# Editing a minibinder against ciliary neurotrophic factor

The target was ciliary neurotrophic factor from Nothobranchius.

Target sequence: MLLVIWSVPVLPAAIPDNCASDFEQARRLVNLLHLKATDLKDKYLRKHRINNVDIPDEAPTSTVTGSSLLEKLEDVYTKNRLFRLHILQVEKYQKELLSDPKPLSDGLKEIARKLSRHLHVLENALGCLDPMTRPSTSPSLPDMDHHGDYSKKVYGWGVIVRLIEWLDEVKIVLAPRKFKK

Starting binder: MSIDVAELNVNEREGYDIGRGHLEAGDPAKFARHSQSVIDIYESPAIQRRFEELFAEVARRAR

Computed backbone of the complex, before any changes:
Amino acid sequence: MLLVIWSVPVLPAAIPDNCASDFEQARRLVNLLHLKATDLKDKYLRKHRINNVDIPDEAPTSTVTGSSLLEKLEDVYTKNRLFRLHILQVEKYQKELLSDPKPLSDGLKEIARKLSRHLHVLENALGCLDPMTRPSTSPSLPDMDHHGDYSKKVYGWGVIVRLIEWLDEVKIVLAPRKFKK
Amino acid sequence: MSIDVAELNVNEREGYDIGRGHLEAGDPAKFARHSQSVIDIYESPAIQRRFEELFAEVARRAR
């Protein structure tokens, strides 16, 4: 049996009907995450008096990689896990940075919890697209523990800003490109 | 030639040392953004004076 050497276009331009519910749920969570992250950004800015800082290299990048929808979703899964780890590290540092860390700590923990929910929904979406898929694991986290107060404040800001930018990119990946009418 | 940083606390000193690094690397635009960030975060006239002295010293040496 000879396989035709032409590949059909690898990526469906639209989300399959039997996966639509998983993608819709993932989209709703991204929108909620974005709202919560934006609220957190405003609180963080006011609490630490952040203004016009360069984002340090320790903060994750906000770009999606991959050419197919499946590859892009695998990257979204991996990078969401990385962002969750960074958010938890930022939360840990608020106890060192502030006498009253609770308002920021509570917001950071809520973001981490919602990222965890989003990871679960993404597993369902990935499994729907390719039942043989398995989630990637083991992102690495830079150790900032020996850094000073200023560096930890700016790192946390960078993580939050990059998360918001990342969530904007994730919305694009999850958008129904062929469903607009 | 060294600028006296004895009045800075440990956090302000970290901010100062990072800023000096940007000037030593020949990046005055990055120094300007960084110094303003540190001044805003700590609201410290002492760190502001030290950054002003540092920039003036580098400007003199560049003449």

All structures and binding changes here were computed, and none was checked by experiment.

## Trial 1: His34Phe + Ile41Met

In the binder's second helix, His34 and Ile41 both rested against target Tyr150, and the Ile41 backbone hydrogen-bonded to target Arg49. With His34Phe + Ile41Met, the complex was predicted to form more readily, and this variant became the incumbent, the best design so far.

Both new residues contacted Tyr150. Met41 lost the Arg49 bond but reached target Asp149, to which binder Asn11 gained hydrogen bonds. Nonpolar side chains probably suited the Tyr150 ring, though neither edit could be credited alone.

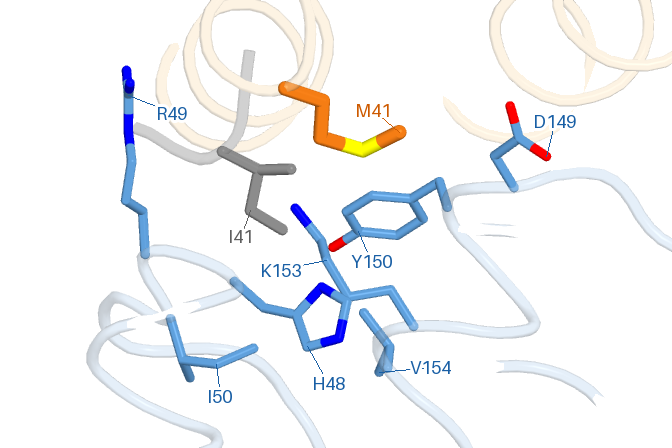
Ile41Met near target Arg49, Asp149 and Tyr150, with the old side chain gray, the new one orange and target residues blue. The close-ups each come from a single predicted structure, whose polar contacts are dashed; some don't hold up in repeat predictions, and the text doesn't count them.

## Trial 2: Asn9Asp + Val10Glu

Binder Asn9, in a loop, had no lasting target contact, while Val10 in the first helix only brushed target His146, His147 and Gly148. Predicted binding after Asn9Asp + Val10Glu was far worse than the incumbent's, so both edits were dropped.

The variant could not be placed reliably on the target. Two added negative charges may have been unwelcome near a stretch containing target Asp145 and Asp149.

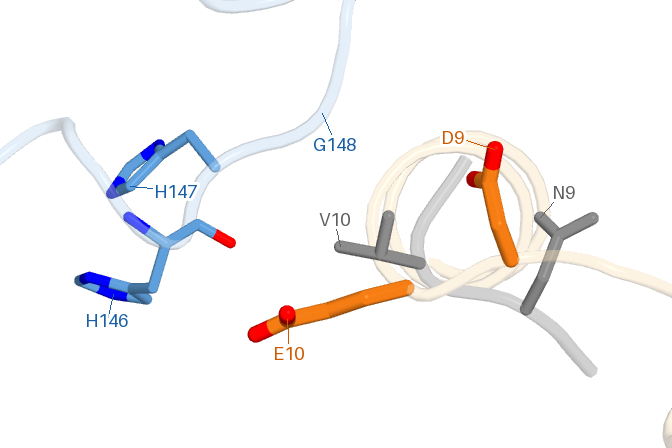
Asn9Asp + Val10Glu overlaid on the incumbent's pose, beside target His146, His147 and Gly148.

## Trial 3: Glu14Gln + Asp40Ser

Binder Glu14, in the first helix, hydrogen-bonded to the backbone of target Gly148, Tyr150 and Ser151, and to the Ser151 side chain. Asp40, in the second, bonded through its backbone to target Arg49. The Glu14Gln + Asp40Ser variant was expected to bind more tightly than the incumbent and replaced it.

Gln14 kept all those bonds except the one to Tyr150, and Ser40 kept the Arg49 bond. Binder Ser37 gained a bond to the target Asn51 backbone, and binder Glu43 a salt bridge to Arg49. The benefit may have come from these indirect changes or from shedding negative charge.

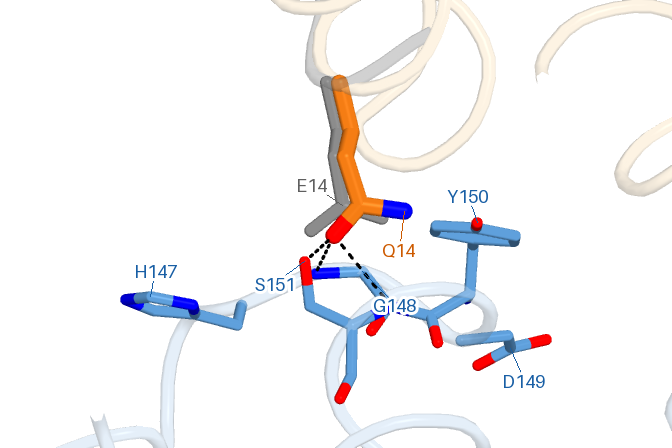
Glu14Gln beside target Gly148, Tyr150 and Ser151.

## Trial 4: Val38Ile + Glu43Met

Binder Val38, in the second helix, touched target Tyr150, and Glu43, in the following loop, lay against target Arg49 in a salt bridge. With Val38Ile + Glu43Met, the complex was predicted to form far less readily, and the incumbent stayed.

No dependable pose emerged. Methionine may have surrendered a polar contact without supplying another, or isoleucine's shape may have fitted poorly beside Tyr150.

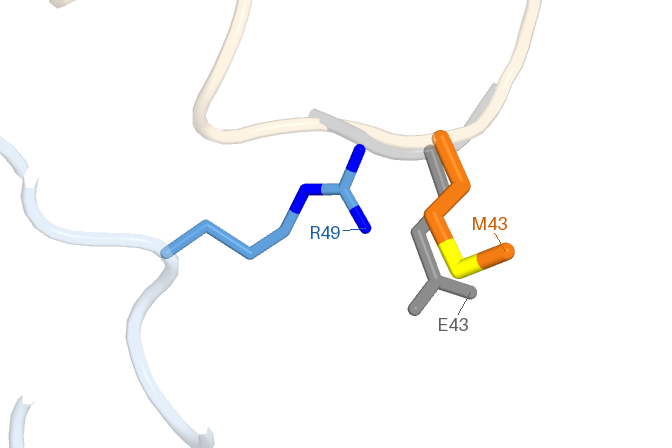
Glu43Met overlaid on the incumbent's pose, beside target Arg49.

## Trial 5: Lys30Glu + Glu43Lys

Two salt bridges were involved: second-helix Lys30 with target Asp54, and binder Glu43 with target Arg49. Computed binding after Lys30Glu + Glu43Lys was far worse than the incumbent's, and the pair was discarded.

The binder's position became uncertain. Each reversal would have put like charges together, making repulsion a plausible cause.

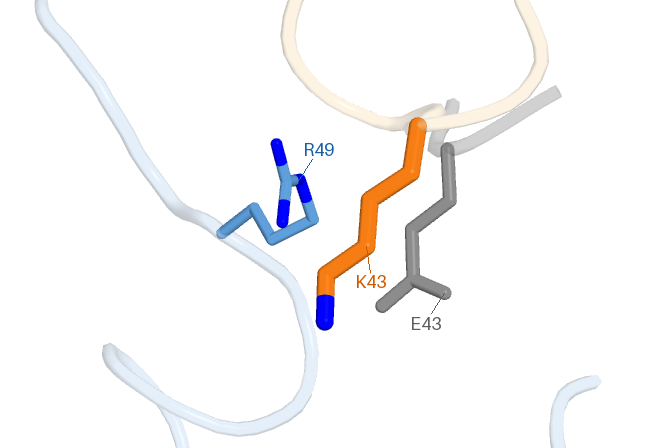
Glu43Lys placed on the incumbent's pose, next to target Arg49.

## Trial 6: Asn11Asp + Arg33Glu

Binder Asn11, in the first helix, hydrogen-bonded to both the backbone and side chain of target Asp149. Arg33, in the second, grazed target Asn52. The Asn11Asp + Arg33Glu variant was expected to bind far less tightly than the incumbent and was set aside.

No trustworthy contacts could be read. Aspartate lacks asparagine's hydrogen-bond donor and probably repelled Asp149, while Glu33 may have been unfavorable near target Asp54.

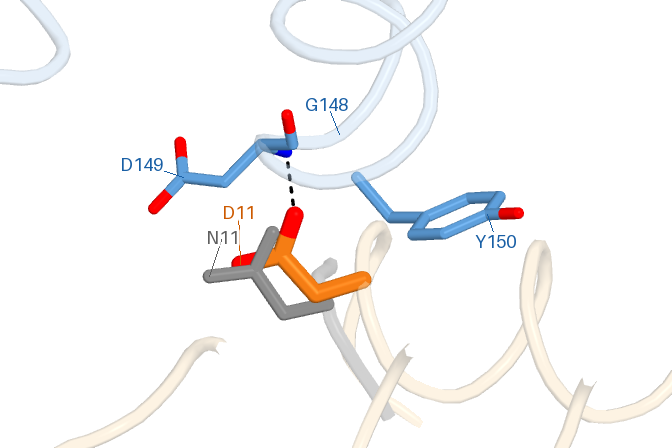
Asn11Asp beside target Gly148, Asp149 and Tyr150.

## Trial 7: Ser37Asn + Glu43Arg

Binder Ser37, in the second helix, bonded to the target Asn51 backbone, and Glu43 paired with target Arg49. Given Ser37Asn + Glu43Arg, the complex was predicted to form much less readily, so neither edit was kept.

The variant had no well-defined binding mode. Arg43 could have repelled Arg49, and asparagine may have been too large for serine's place.

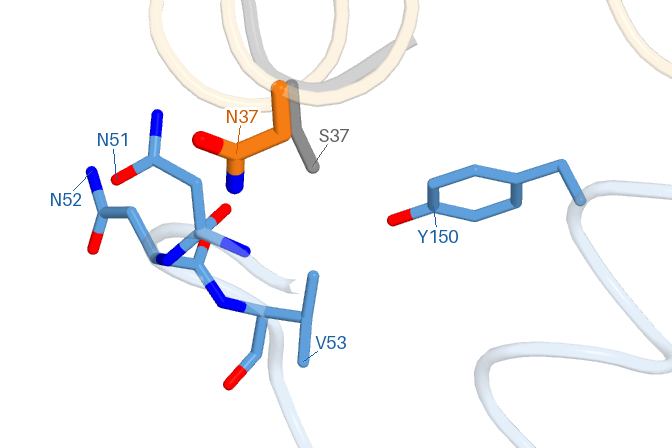
Ser37Asn overlaid on the incumbent's pose, near target Asn51, Asn52, Val53 and Tyr150.

## Trial 8: Gln14His + Phe34Tyr

Binder Gln14 hydrogen-bonded to target Gly148 and Ser151, and Phe34 leaned on target Tyr150. Modelled binding after Gln14His + Phe34Tyr was far worse than that of the incumbent, which stood.

His14 lost those bonds and instead bonded to the target His146 backbone. Tyr34 still contacted Tyr150. Binder Arg33 gained a salt bridge to target Asp54 and binder Ser37 a bond to Tyr150, but the salt bridge to target Arg49 disappeared. The rigid histidine ring probably could not reproduce glutamine's bonding geometry, although the added hydroxyl at 34 may also have mattered.

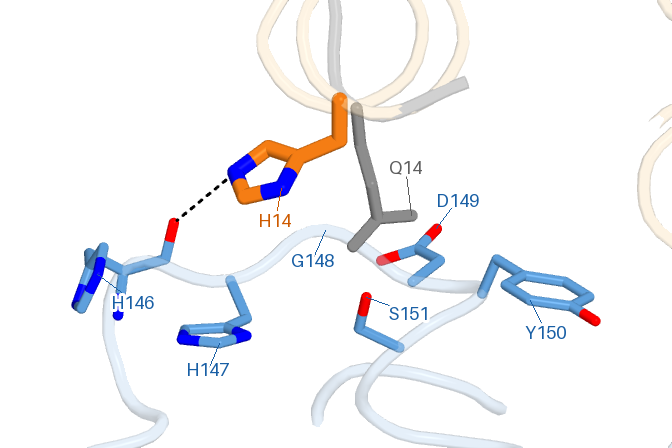
Gln14His beside target His146, His147, Gly148 and Ser151.

## Trial 9: Tyr42Phe + Glu43Arg

In the binder's loop, Tyr42 made only glancing contact with target Arg49 and Asp149, while Glu43 held its salt bridge to Arg49. The Tyr42Phe + Glu43Arg variant was expected to bind much less tightly than the incumbent and was rejected.

Its placement was unresolved. Every variant with a positive residue at 43 had fared badly, which suggested repulsion from Arg49, though each carried a second edit.

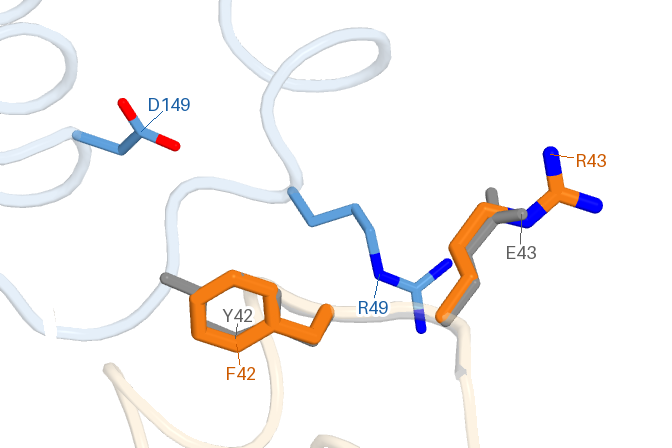
Tyr42Phe + Glu43Arg set on the incumbent's pose, beside target Arg49 and Asp149.

## Trial 10: Val10Lys + Gln14Glu

Binder Val10 skimmed target His146 and Gly148, and Gln14 bonded to target Gly148 and Ser151. With Val10Lys + Gln14Glu, the complex was predicted to form more readily, giving a new incumbent.

Lys10 lay along target His147 and Gly148 and bonded to the His147 backbone, despite the nearby positive charge of target Lys152. The restored Glu14 recovered its bond to the target Tyr150 backbone, and binder Arg33 formed a salt bridge with target Asp54. A fuller set of backbone bonds was a likely reason. The result also cautioned against crediting Gln14 for trial 3.

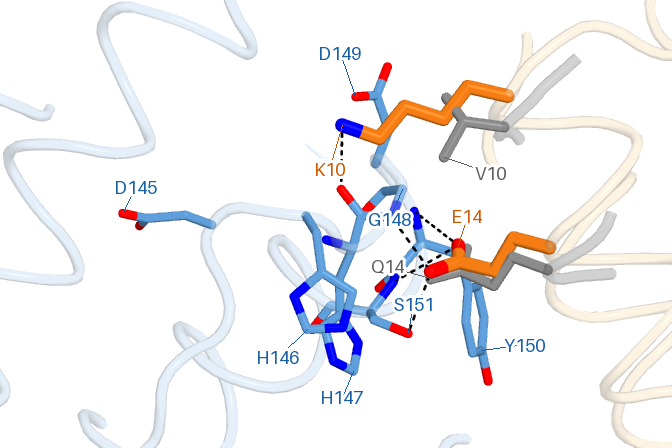
Val10Lys + Gln14Glu along target Asp145 through Ser151.

## Trial 11: Lys10Tyr + Met41Glu

Binder Lys10 held the target His147 backbone, and Met41 sat against target Tyr150. Predicted binding after Lys10Tyr + Met41Glu was far worse than the incumbent's, and both edits were dropped.

There was no reliable structure to inspect. Glu41 would have brought a charge against the Tyr150 ring and near target Asp149, while Tyr10 may have lost lysine's hydrogen bond.

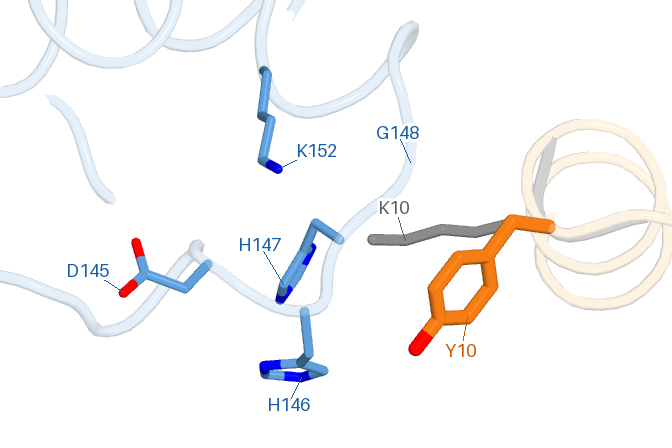
Lys10Tyr overlaid on the incumbent's pose, near target His147, Gly148 and Lys152.

## Trial 12: Val38Leu + Glu43Tyr

Binder Val38 contacted target Tyr150, and Glu43 was still salt-bridged to target Arg49. The Val38Leu + Glu43Tyr variant was expected to bind more tightly than the incumbent and took its place.

Leu38 stayed against Tyr150. Tyr43 lay against Arg49 and hydrogen-bonded to the target Lys47 backbone. Nearby, binder Ser40 bonded to target Asn51, binder Met41 reached target Ile50, and the binder's Tyr42 backbone bonded to Arg49. The salt bridge was thus replaceable, perhaps because tyrosine offered both a flat surface for arginine and a new hydrogen bond. Leucine may also have improved the fit.

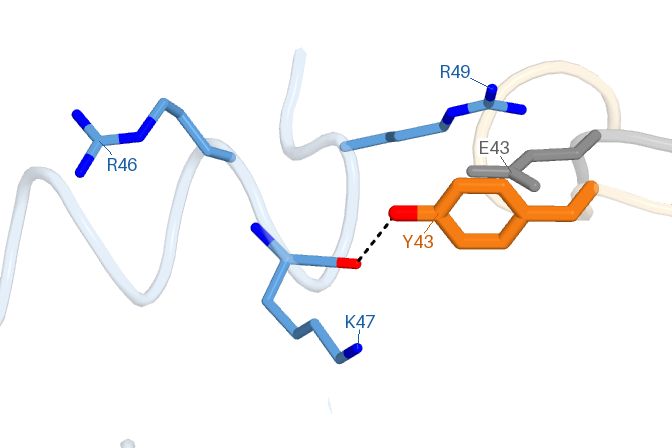
Glu43Tyr beside target Arg46, Lys47 and Arg49.

## Trial 13: Glu14Asp + Tyr43Gly

Binder Glu14 bonded to target Gly148, Tyr150 and Ser151, while Tyr43 engaged target Lys47 and Arg49. With Glu14Asp + Tyr43Gly, the complex was predicted to form less readily, so the incumbent remained.

Asp14 kept its hydrogen bonds only to Ser151, and Gly43 scarcely reached Arg49. The bonds from binder Lys10 to target His147 and binder Tyr42 to Arg49 also went, although binder Met41 gained contacts with Arg49 and target Lys153. Both replacements appeared too short to do their predecessors' work.

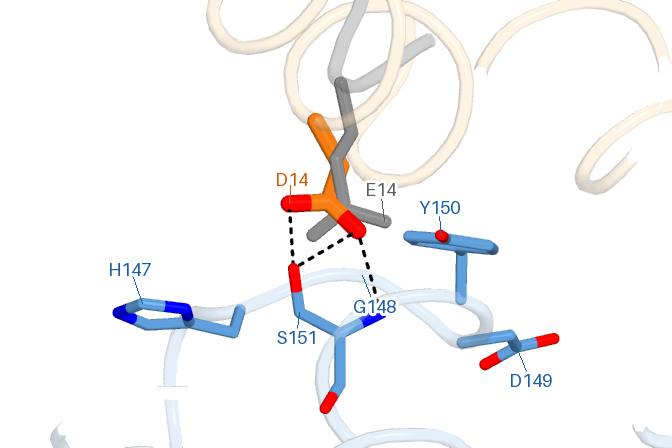
Glu14Asp near target Gly148, Tyr150 and Ser151.

## Trial 14: Leu38Phe + Met41Tyr

Binder Leu38 and Met41 both pressed on target Tyr150, with Met41 also touching target Ile50. Computed binding after Leu38Phe + Met41Tyr was far worse than the incumbent's, and neither edit was retained.

Phe38 still met Tyr150, but Tyr41 left both partners for target Lys153. Binder Ser37 switched its bond from target Asn51 to Tyr150, and binder Ser40 and Tyr42 lost theirs to target Asn51 and Arg49. The added bulk probably pushed the second helix off that target loop.

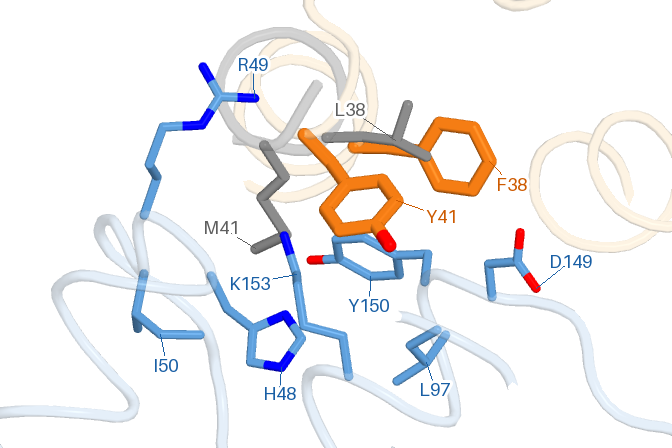
Leu38Phe + Met41Tyr among target Arg49, Ile50, Tyr150 and Lys153.

## Trial 15: Asn11Glu + Glu14Leu

Binder Asn11 hydrogen-bonded to target Asp149, and Glu14 to the surrounding target backbone and Ser151. The Asn11Glu + Glu14Leu variant was expected to bind far less tightly than the incumbent and was discarded.

No convincing arrangement was found. Glu11 probably repelled Asp149, and a leucine side chain could make none of Glu14's hydrogen bonds.

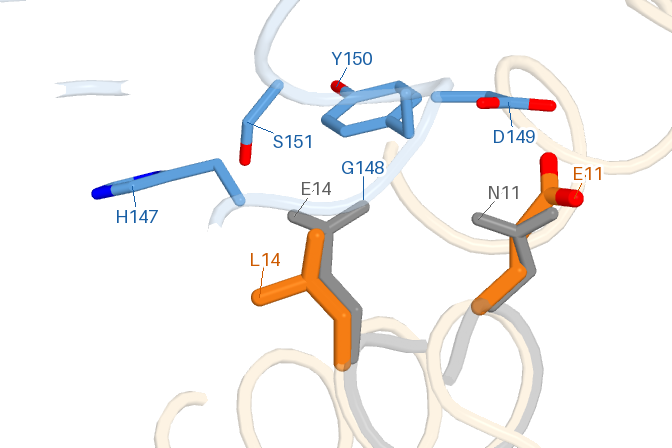
Asn11Glu + Glu14Leu overlaid on the incumbent's pose, along target His147 through Ser151.

## What the predictions favored

The best design came from trial 12: MSIDVAELNKNEREGYDIGRGHLEAGDPAKFARFSQSLISMYYSPAIQRRFEELFAEVARRAR

It carried Val10Lys + His34Phe + Val38Leu + Asp40Ser + Ile41Met + Glu43Tyr. Its interface was modelled with confidence, and its predicted binding was far better than the starting binder's.

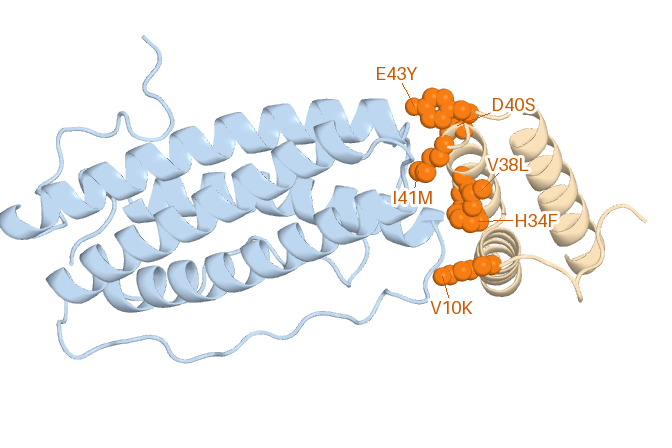
The final complex, with the target pale blue, the binder pale orange and side chains that differ from the start as orange spheres.

Because edits came in pairs, preferences at single positions remained inferences. On the binder's first helix, the predictions favored polar side chains that bonded along target His147 to Ser151: lysine at 10, neutral asparagine at 11 facing Asp149, and glutamate at 14, where glutamine was also tolerated. Around target Tyr150, they favored a nonpolar surround of binder Ile18, Phe34, Leu38 and Met41.

Along target Lys47 to Asp54, they favored small serines at binder positions 37 and 40 for Asn51, lysine at 30 for Asp54, and tyrosine at 43 for Lys47 and Arg49, backed by the bond from the binder's Tyr42 backbone.

The changes to avoid, by these predictions, were acidic residues at binder positions 9 to 11, 30, 33 or 41; a positive charge or glycine at 43; a shorter, ring-shaped or nonpolar side chain at 14; and aromatic rings at 38 and 41 together.